The target is an alpha/beta hydrolase fold-3 domain-containing protein from Paracoccaceae, and the sequence used may be a single domain of it. The site centres on the strand running from valine through glutamate, leucine and threonine to another glutamate, with the loop that leads into it and the helices on either side. The binder is a 126-residue nanobody, numbered sequentially along its chain. All structures and binding effects described here are computed, not measured.

Target sequence: MRPSQGRRTKLHQFLGHDPVAQAIVGPKLLAGDSAGANLAASVSATRDDIIGQMLIYGSFGRDHTLPSYARHAFAPMLTLADMEFYGAMRFDGGMPARDVTAVPLDAEAFGDLPPTVLFSAEADPLASDSVEYAARLAEAGVPVELTEEPGMVHGYLRARHMSKGARASFARMIKALEGLAAQDGDQ

Starting nanobody: EVQLQASGGGLVQAGGSLRLSCAASGRTNGIISTAWFRQAPGKEREFVTAIGRFTQSTSYTDSVKGRFTISRDNAKNTVYLEMNSLKPEDTAVYYCATNSNPGNRLVPDEDKYDYWGQGTQVTVSS

Predicted complex (target, then binder):
Amino acid sequence: MRPSQGRRTKLHQFLGHDPVAQAIVGPKLLAGDSAGANLAASVSATRDDIIGQMLIYGSFGRDHTLPSYARHAFAPMLTLADMEFYGAMRFDGGMPARDVTAVPLDAEAFGDLPPTVLFSAEADPLASDSVEYAARLAEAGVPVELTEEPGMVHGYLRARHMSKGARASFARMIKALEGLAAQDGDQ
Amino acid sequence: EVQLQASGGGLVQAGGSLRLSCAASGRTNGIISTAWFRQAPGKEREFVTAIGRFTQSTSYTDSVKGRFTISRDNAKNTVYLEMNSLKPEDTAVYYCATNSNPGNRLVPDEDKYDYWGQGTQVTVSS
């Protein structure tokens, strides 16, 4: 992703797996999808130099009774059983009682989190996590824009070259990064 | 509190163009979307267009699609409405409004908009 001209904002992406961003000076944008969105939100909660985050069909909470988990328990690309399996593997020895570095919705306060853009997929057990995270940010006065993508499944970003809906969503994501980067003069 | 200043209205002949501005000041950090509404004489106020703050996604009522373009300058906290191929039916007072709700950012429902500017008059002569 290329930053807008005249800006020194750096984009760090966390895509469903691995690598750690290099040490970076100056204001930063974070973006991530799926598990990468969870990581981006966790990093945002622990740093004061993140000026924006874009979080795509991420997991943010521990409450699997939220509506989308039941409604889409057997969704095509990600099921509730998959989520429980990944949770068991990630939290060897069980889910920690409170840990904002693993479960962003465990935060006691949301007011210091950066402006946030969320994308959720309709046919995804995780969709309600994005709704809940957006609500908590909004209640705390943090600018948050949530886009609920109709007809999309978990992981749709990977299929963007083969779907008009996914391509349109990706175009909105590009614009969202530009919008988050451009807010530098507002504060 | 958010203050909205709408400007750029005027008198123009059919087929002409105008550009409206909606400048926001005050506590603008909560703004998620900005919309234009219009009210013609003797009619109810109606949705025209809206734009999302970060995604810059847009929505337009059918009667203005292809003729009107909404845009946003985040550095100036200003939203613009470029109106081309104007028709006498576009004559109205145009109002800008902002919405802070993440899930309702481009909705045509005026009840979802928290702050409103005073209107600017657009008059299109035949």
């Amino acid at each position: 992703m290329r930053p807008s001209q005249g800006r020194r904002t750096k984009l760090h992406q966390f895509l469903g797996h691995d690598p750690v961003a290099q040490a970076i000076v100056g204001p930063k944008l974070l973006a991530g999808d799926s598990a990468g969105a969870n990581l981006a939100a966790s990093v945002s909660a622990t740093r004061d130099d993140i000026i924006g985050q874009m979080l795509i069909y991420g997991s943010f909470g521990r409450d699997h009774t939220l509506p989308s988990y039941a409604r889409h328990a057997f969704a095509p690309m990600l099921t509730l059983a998959d989520m429980e399996f990944y949770g068991a593997m990630r939290f060897d020895g069980g889910m920690p009682a409170r840990d904002v570095t693993a479960v962003p919705l465990d935060a006691e306060a949301f007011g210091d989190l950066p402006p946030t853009v969320l994308f959720s997929a309709e046919a995804d057990p995780l969709a309600s996590d994005s709704v809940e995270y957006a609500a908590r940010l909004a209640e705390a006065g943090v600018p948050v824009e949530l886009t609920e993508e109709p007809g999309m499944v978990h992981g749709y970003l990977r299929a963007r070259h083969m779907s008009k809906g996914a391509r349109a969503s990706f175009a909105r994501m590009i614009k969202a990064l530009e919008g988050l980067a451009a807010q530098d003069g507002d504060q | 509190e958010v203050q909205l200043q709408a400007s750029g209205g005027g008198l123009v002949q059919a087929g002409g163009s105008l550009r409206l501005s909606c400048a926001a000041s005050g506590r603008t950090n909560g703004i998620i979307s900005t919309a234009w509404f219009r009210q013609a004489p003797g009619k109810e106020r109606e949705f025209v267009t809206a734009i999302g703050r970060f995604t810059q996604s847009t929505s337009y009522t059918d009667s203005v699609k292809g003729r009107f373009t909404i845009s946003r300058d985040n550095a100036k906290n200003t939203v613009y409405l470029e109106m081309n191929s104007l028709k006498p039916e576009d004559t109205a007072v145009y109002y800008c409004a902002t919405n802070s709700n993440p899930g309702n950012r481009l909705v045509p429902d005026e009840d979802k908009y928290d702050y409103w500017g005073q209107g600017t008059q657009v008059t299109v002569s035949s």

At the start, the binder's Ile32 (CDR1) lies against target Pro143, Val144 and Glu145. In CDR2, Phe54 sits among target Val117, Pro143, Glu145, Gly179, Leu180 and Gln183, and both it and Thr55 hydrogen-bond to Glu145. In CDR3, Pro102 rests on target Ala134, Ala138 and Val144, while Arg105 forms a salt bridge with Glu145. Each candidate is compared with the baseline, the best design up to that point.

The first candidate is G52N, in CDR2, and predicted binding is much weaker. The binder's Gly52 only grazes target Glu145, and with asparagine there the complex has no reliable pose. A short polar side chain may fit poorly beside the glutamate, but there are no contacts to confirm this. The starting design remains the baseline.

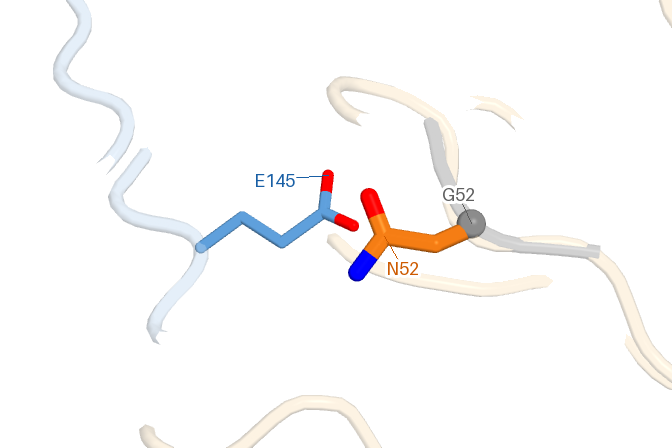
G52N is laid onto the earlier pose beside target Glu145, with the old side chain in gray, the new one in orange and target residues in blue. Only one of the repeated predictions is pictured each time, with dashes for its possible hydrogen bonds; a bond that most other predictions lack is treated as absent in the text.

F54I, also in CDR2, has a strongly negative predicted effect. The phenylalanine spans a largely nonpolar patch that includes target Val117, Pro143 and Leu180, whereas the isoleucine variant cannot be placed with confidence. Hydrophobicity alone seems insufficient, and the patch probably needs the reach and flat face of a ring. Phe54 stays.

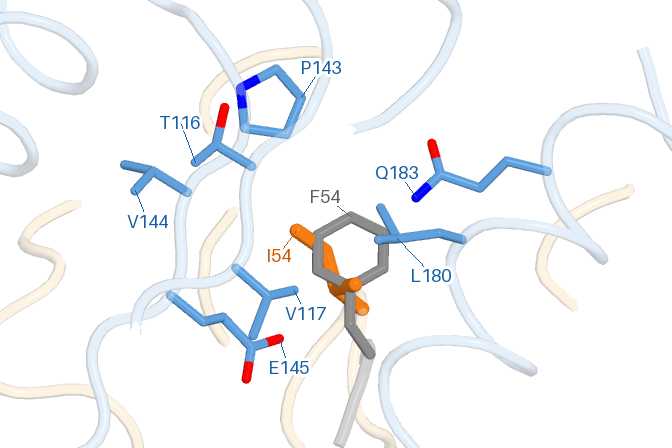
F54I is shown with target Val117, Pro143, Glu145, Leu180 and Gln183.

With N29R/N104D, computed binding goes up. In CDR1, Asn29 only brushes the target, while Arg29 lies along target Pro143 and hydrogen-bonds to the backbone of Gly141. Position 104, in CDR3, has no stable contact before or after. The contacts point toward the arginine, although this candidate cannot separate the mutations. Both enter the baseline.

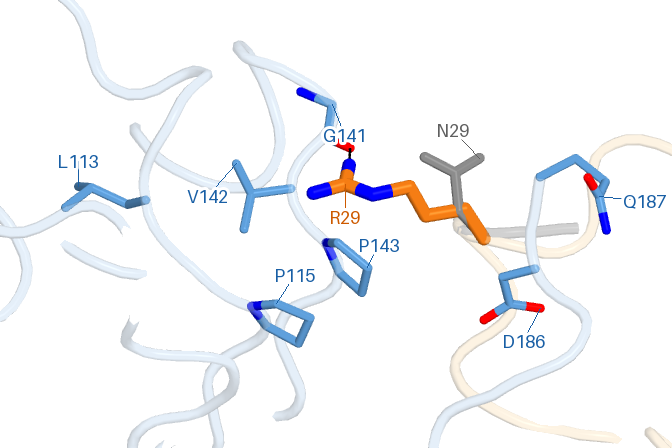
N29R is shown against the target loop containing Gly141, Val142 and Pro143.

I32E, in CDR1, makes the modelled interaction much weaker. The glutamate gains a hydrogen bond to the backbone of target Val144 but gives up the isoleucine's packing across Pro143 to Glu145. The binder's Pro102 also loses its contact with target Ala134 and its backbone bond to Leu146. A negative charge on this nonpolar stretch, close to Glu145, is likely a poor trade, and Ile32 is retained.

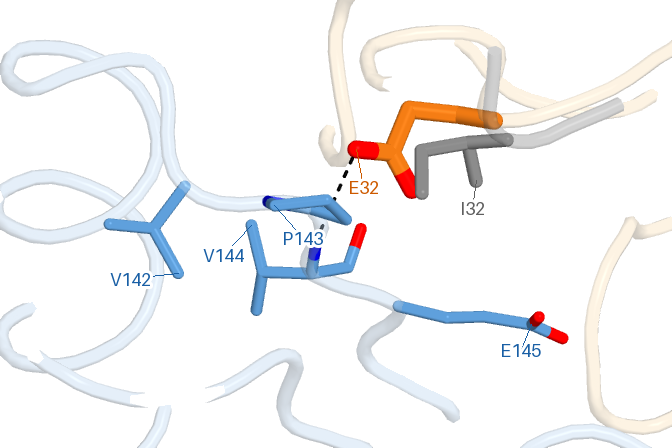
I32E is shown with target Pro143, Val144 and Glu145.

For R29S, predicted binding is weaker. Serine makes only glancing contact with target Pro143 and Asp186, and the bond to Gly141 disappears. This suggests that the arginine contributes in its own right, by reaching a backbone group that serine cannot. The baseline is unchanged.

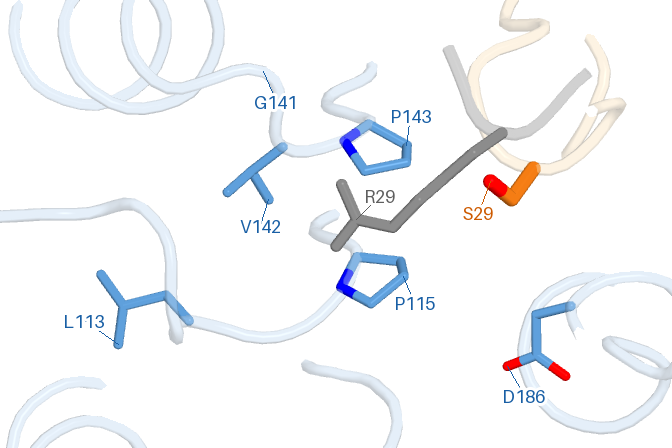
R29S is shown with target Gly141, Pro143 and Asp186.

G52R has a positive predicted effect. Arg52 packs against target Glu145, which glycine hardly reached. The binder's Arg105 leaves Glu145 and Thr147 and forms a salt bridge with target Glu148, and binder Thr28 gains a hydrogen bond to target Gln187. Unlike asparagine, arginine is long, flexible and positive, which plausibly suits this acidic strand, though Arg52 itself shows no salt bridge. The mutation is carried forward.

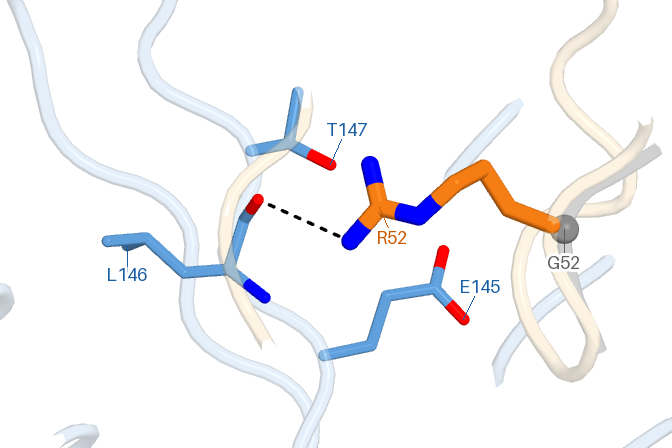
G52R is shown beside target Glu145, Leu146 and Thr147.

Under R52L/F54D, computed binding goes down sharply, and no dependable pose remains. The pair removes the arginine lying on target Glu145 and puts a carboxylate where the ring met Val117, Ala176 and Leu180. Either could be harmful, and their shares are unknown. Neither is kept.

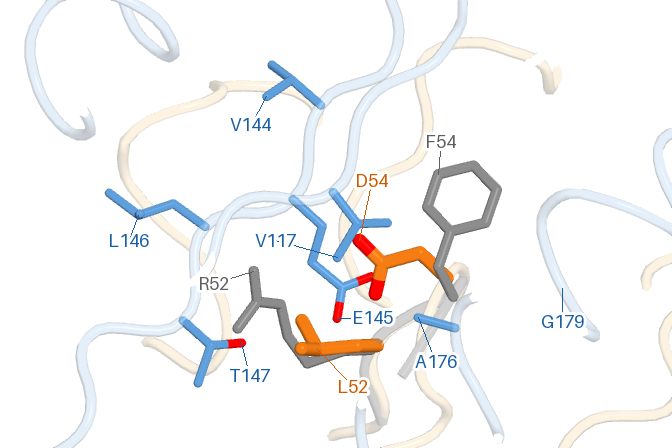
R52L/F54D is laid onto the earlier pose near target Val117, Glu145, Thr147 and Ala176.

The modelled interaction gets weaker with G26Q/R29I, both in CDR1. Ile29 still rests on target Pro143 but cannot hydrogen-bond to Gly141, and Gln26 loses the faint contact that glycine had with target Gln187. The binder's Thr28 bond to Gln187 and Arg105 salt bridge to Glu148 also go. The result agrees with R29S, though G26Q may contribute, and the baseline stands.

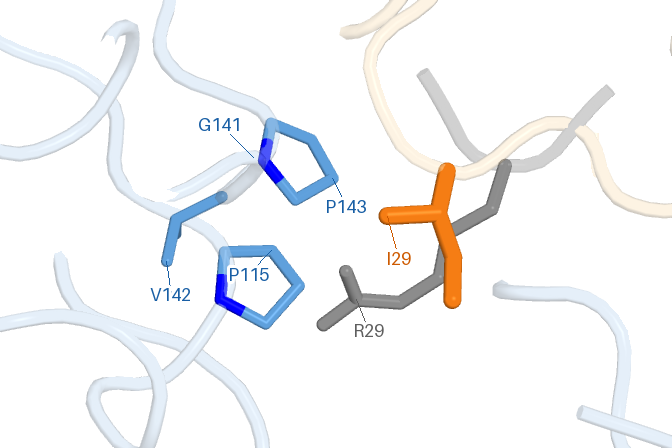
R29I is shown with target Gly141, Val142 and Pro143.

N99S, in CDR3, makes predicted binding stronger. Neither asparagine nor serine keeps a contact with the target, so the contacts do not explain the gain. An effect on the shape of the loop is possible but unproven. Ser99 joins the baseline.

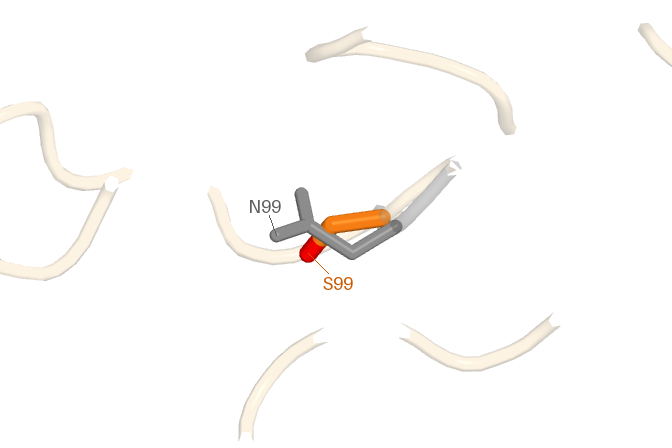
N99S is shown with no target residue near enough to be drawn.

The predicted effect of R29H is negative. Histidine preserves the packing on target Pro143 but not the bond to the Gly141 backbone. As with serine and isoleucine, the missing feature appears to be a long side chain ending in a hydrogen-bond donor. Arg29 stays.

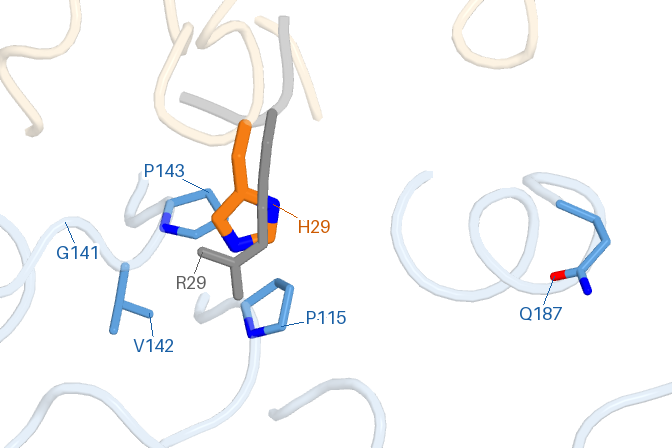
R29H is shown with target Gly141, Pro143 and Gln187.

With F54A, the modelled interaction gets far weaker and the binder has no well-defined placement. In this baseline, Phe54 covers target Val117, Pro143, Ala176, Gly179 and Leu180, and its backbone bonds to Glu145 and Ala176. A methyl group would leave most of that surface bare. Together with F54I, this marks the ring as a likely anchor, and it is retained.

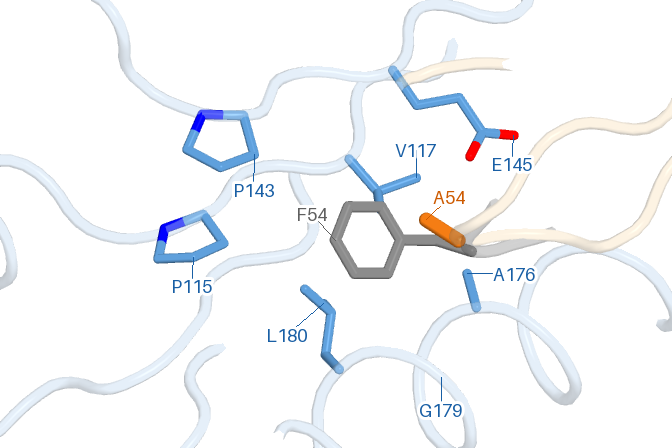
F54A is laid onto the earlier pose among target Val117, Pro143, Glu145, Ala176 and Leu180.

Computed binding goes down for S57Q, in CDR2. Glutamine packs against target Arg172, which serine only skims, and binder Arg52 gains a salt bridge to Glu145 and a hydrogen bond to Thr147. However, binder Phe54 loses its packing and backbone bond at target Ala176, and binder Asp104 loses a backbone bond it now has with target Leu146. The larger residue may shift the binder away from more valuable contacts. Ser57 is kept.

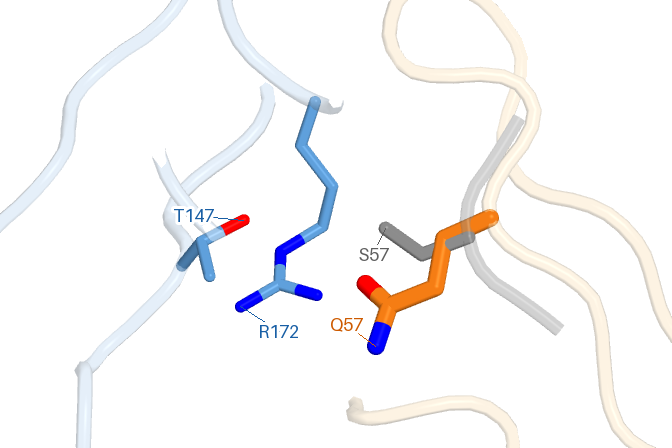
S57Q is shown with target Thr147 and Arg172.

D104V leaves predicted binding much weaker. In the baseline, Asp104 pairs backbone to backbone with target Leu146, rests on Thr147 and hydrogen-bonds to the backbone of Glu148. Valine holds none of these, and the binder also loses the Phe54 bond to Ala176 and the Arg105 packing on Glu148. A branched, nonpolar residue seems ill suited to the exposed edge of this strand, so Asp104 remains.

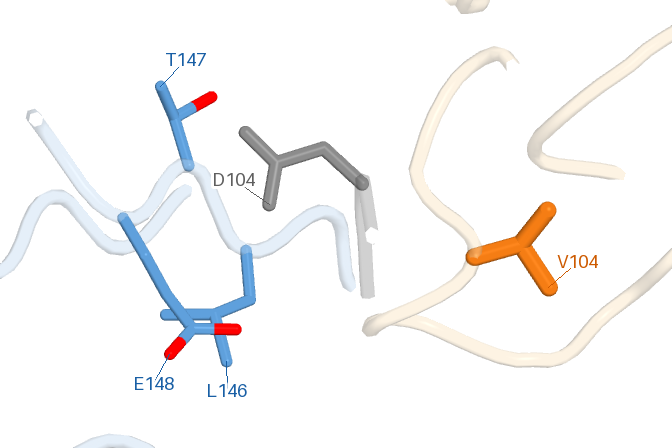
D104V is shown along target Leu146, Thr147 and Glu148.

For S57G/R105L, the predicted effect is strongly negative. Gly57 no longer reaches target Arg172, and Leu105 packs on target Glu145 in place of the salt bridge to Glu148. Binder Arg52 gains a bond to Thr147 and Phe54 picks up Pro115, but the Phe54 contact with Ala176, the Thr55 contact with Arg172 and the Asp104 bond to Leu146 are lost. Removing the positive charge is a plausible cause, though the glycine may share the responsibility. Neither mutation is adopted.

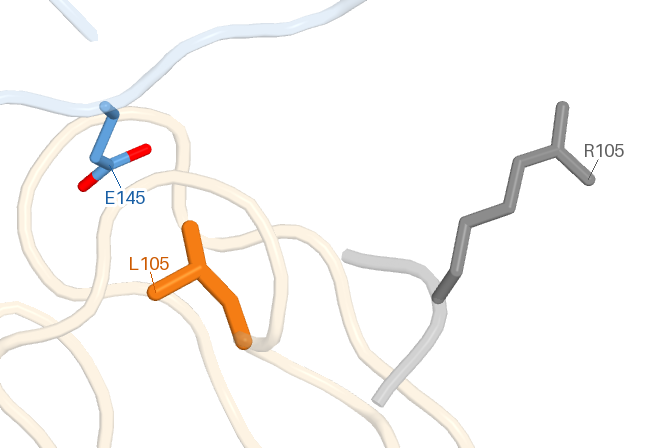
R105L is shown near target Glu145, with the old binder laid onto the new pose.

With D104N, computed binding is essentially unchanged. Asparagine keeps the aspartate's contacts with target Leu146, Thr147 and the Glu148 backbone, and it removes the like-charge pairing with Glu148 to no evident benefit. Polarity and shape therefore seem to matter more here than charge. This also hints that N29R supplied the gain from N29R/N104D, although the background differs. The baseline keeps Asp104.

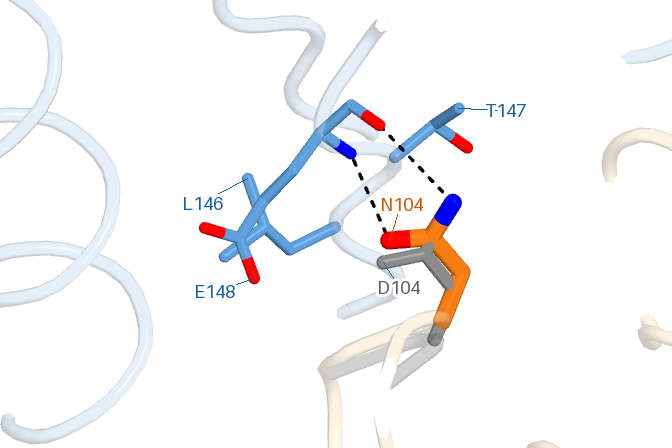
D104N is shown along target Leu146, Thr147 and Glu148.

The best design overall carries N29R/G52R/N99S/N104D. Its predicted binding is much stronger than that of the starting nanobody, and its interface is modelled with confidence.

Final nanobody: EVQLQASGGGLVQAGGSLRLSCAASGRTRGIISTAWFRQAPGKEREFVTAIRRFTQSTSYTDSVKGRFTISRDNAKNTVYLEMNSLKPEDTAVYYCATSSNPGDRLVPDEDKYDYWGQGTQVTVSS

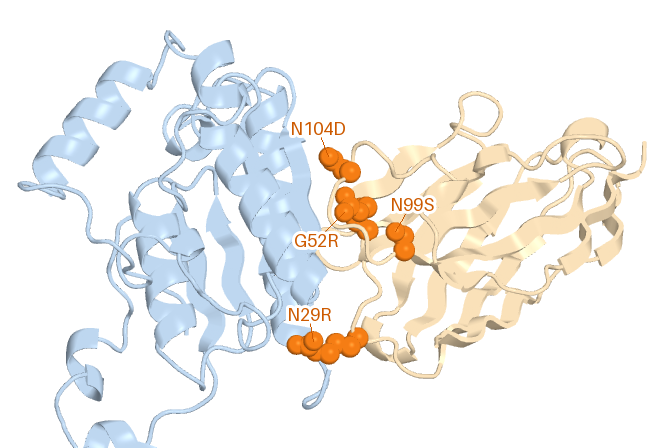
The final complex is shown with the target in pale blue, the binder in pale orange and the side chains that differ from the start as orange spheres.

The predictions favor a binder that follows the target from Pro143 to Glu148 and covers the nonpolar patch alongside. That patch, around target Val117, Ala176 and Leu180, favors phenylalanine at binder position 54, while Pro143 and Val144 favor the nonpolar Ile32. Arginine is preferred at 29, reaching the Gly141 backbone, and at 52, lying on Glu145. Arg105, paired with Glu148, looks worth keeping, though it was only replaced alongside another mutation. Position 104 takes aspartate or asparagine for bonding along the strand. Serine is preferred to glutamine at 57 and, for unclear reasons, to asparagine at 99. Thr55 and Pro102 also carry the interface but were never varied.

The predictions disfavor smaller residues at binder position 54, an acid at 32, asparagine at 52, valine at 104 and side chains at 29 that miss the Gly141 backbone. They also count against new contacts that come at the cost of the backbone bonds to target Leu146 and Ala176.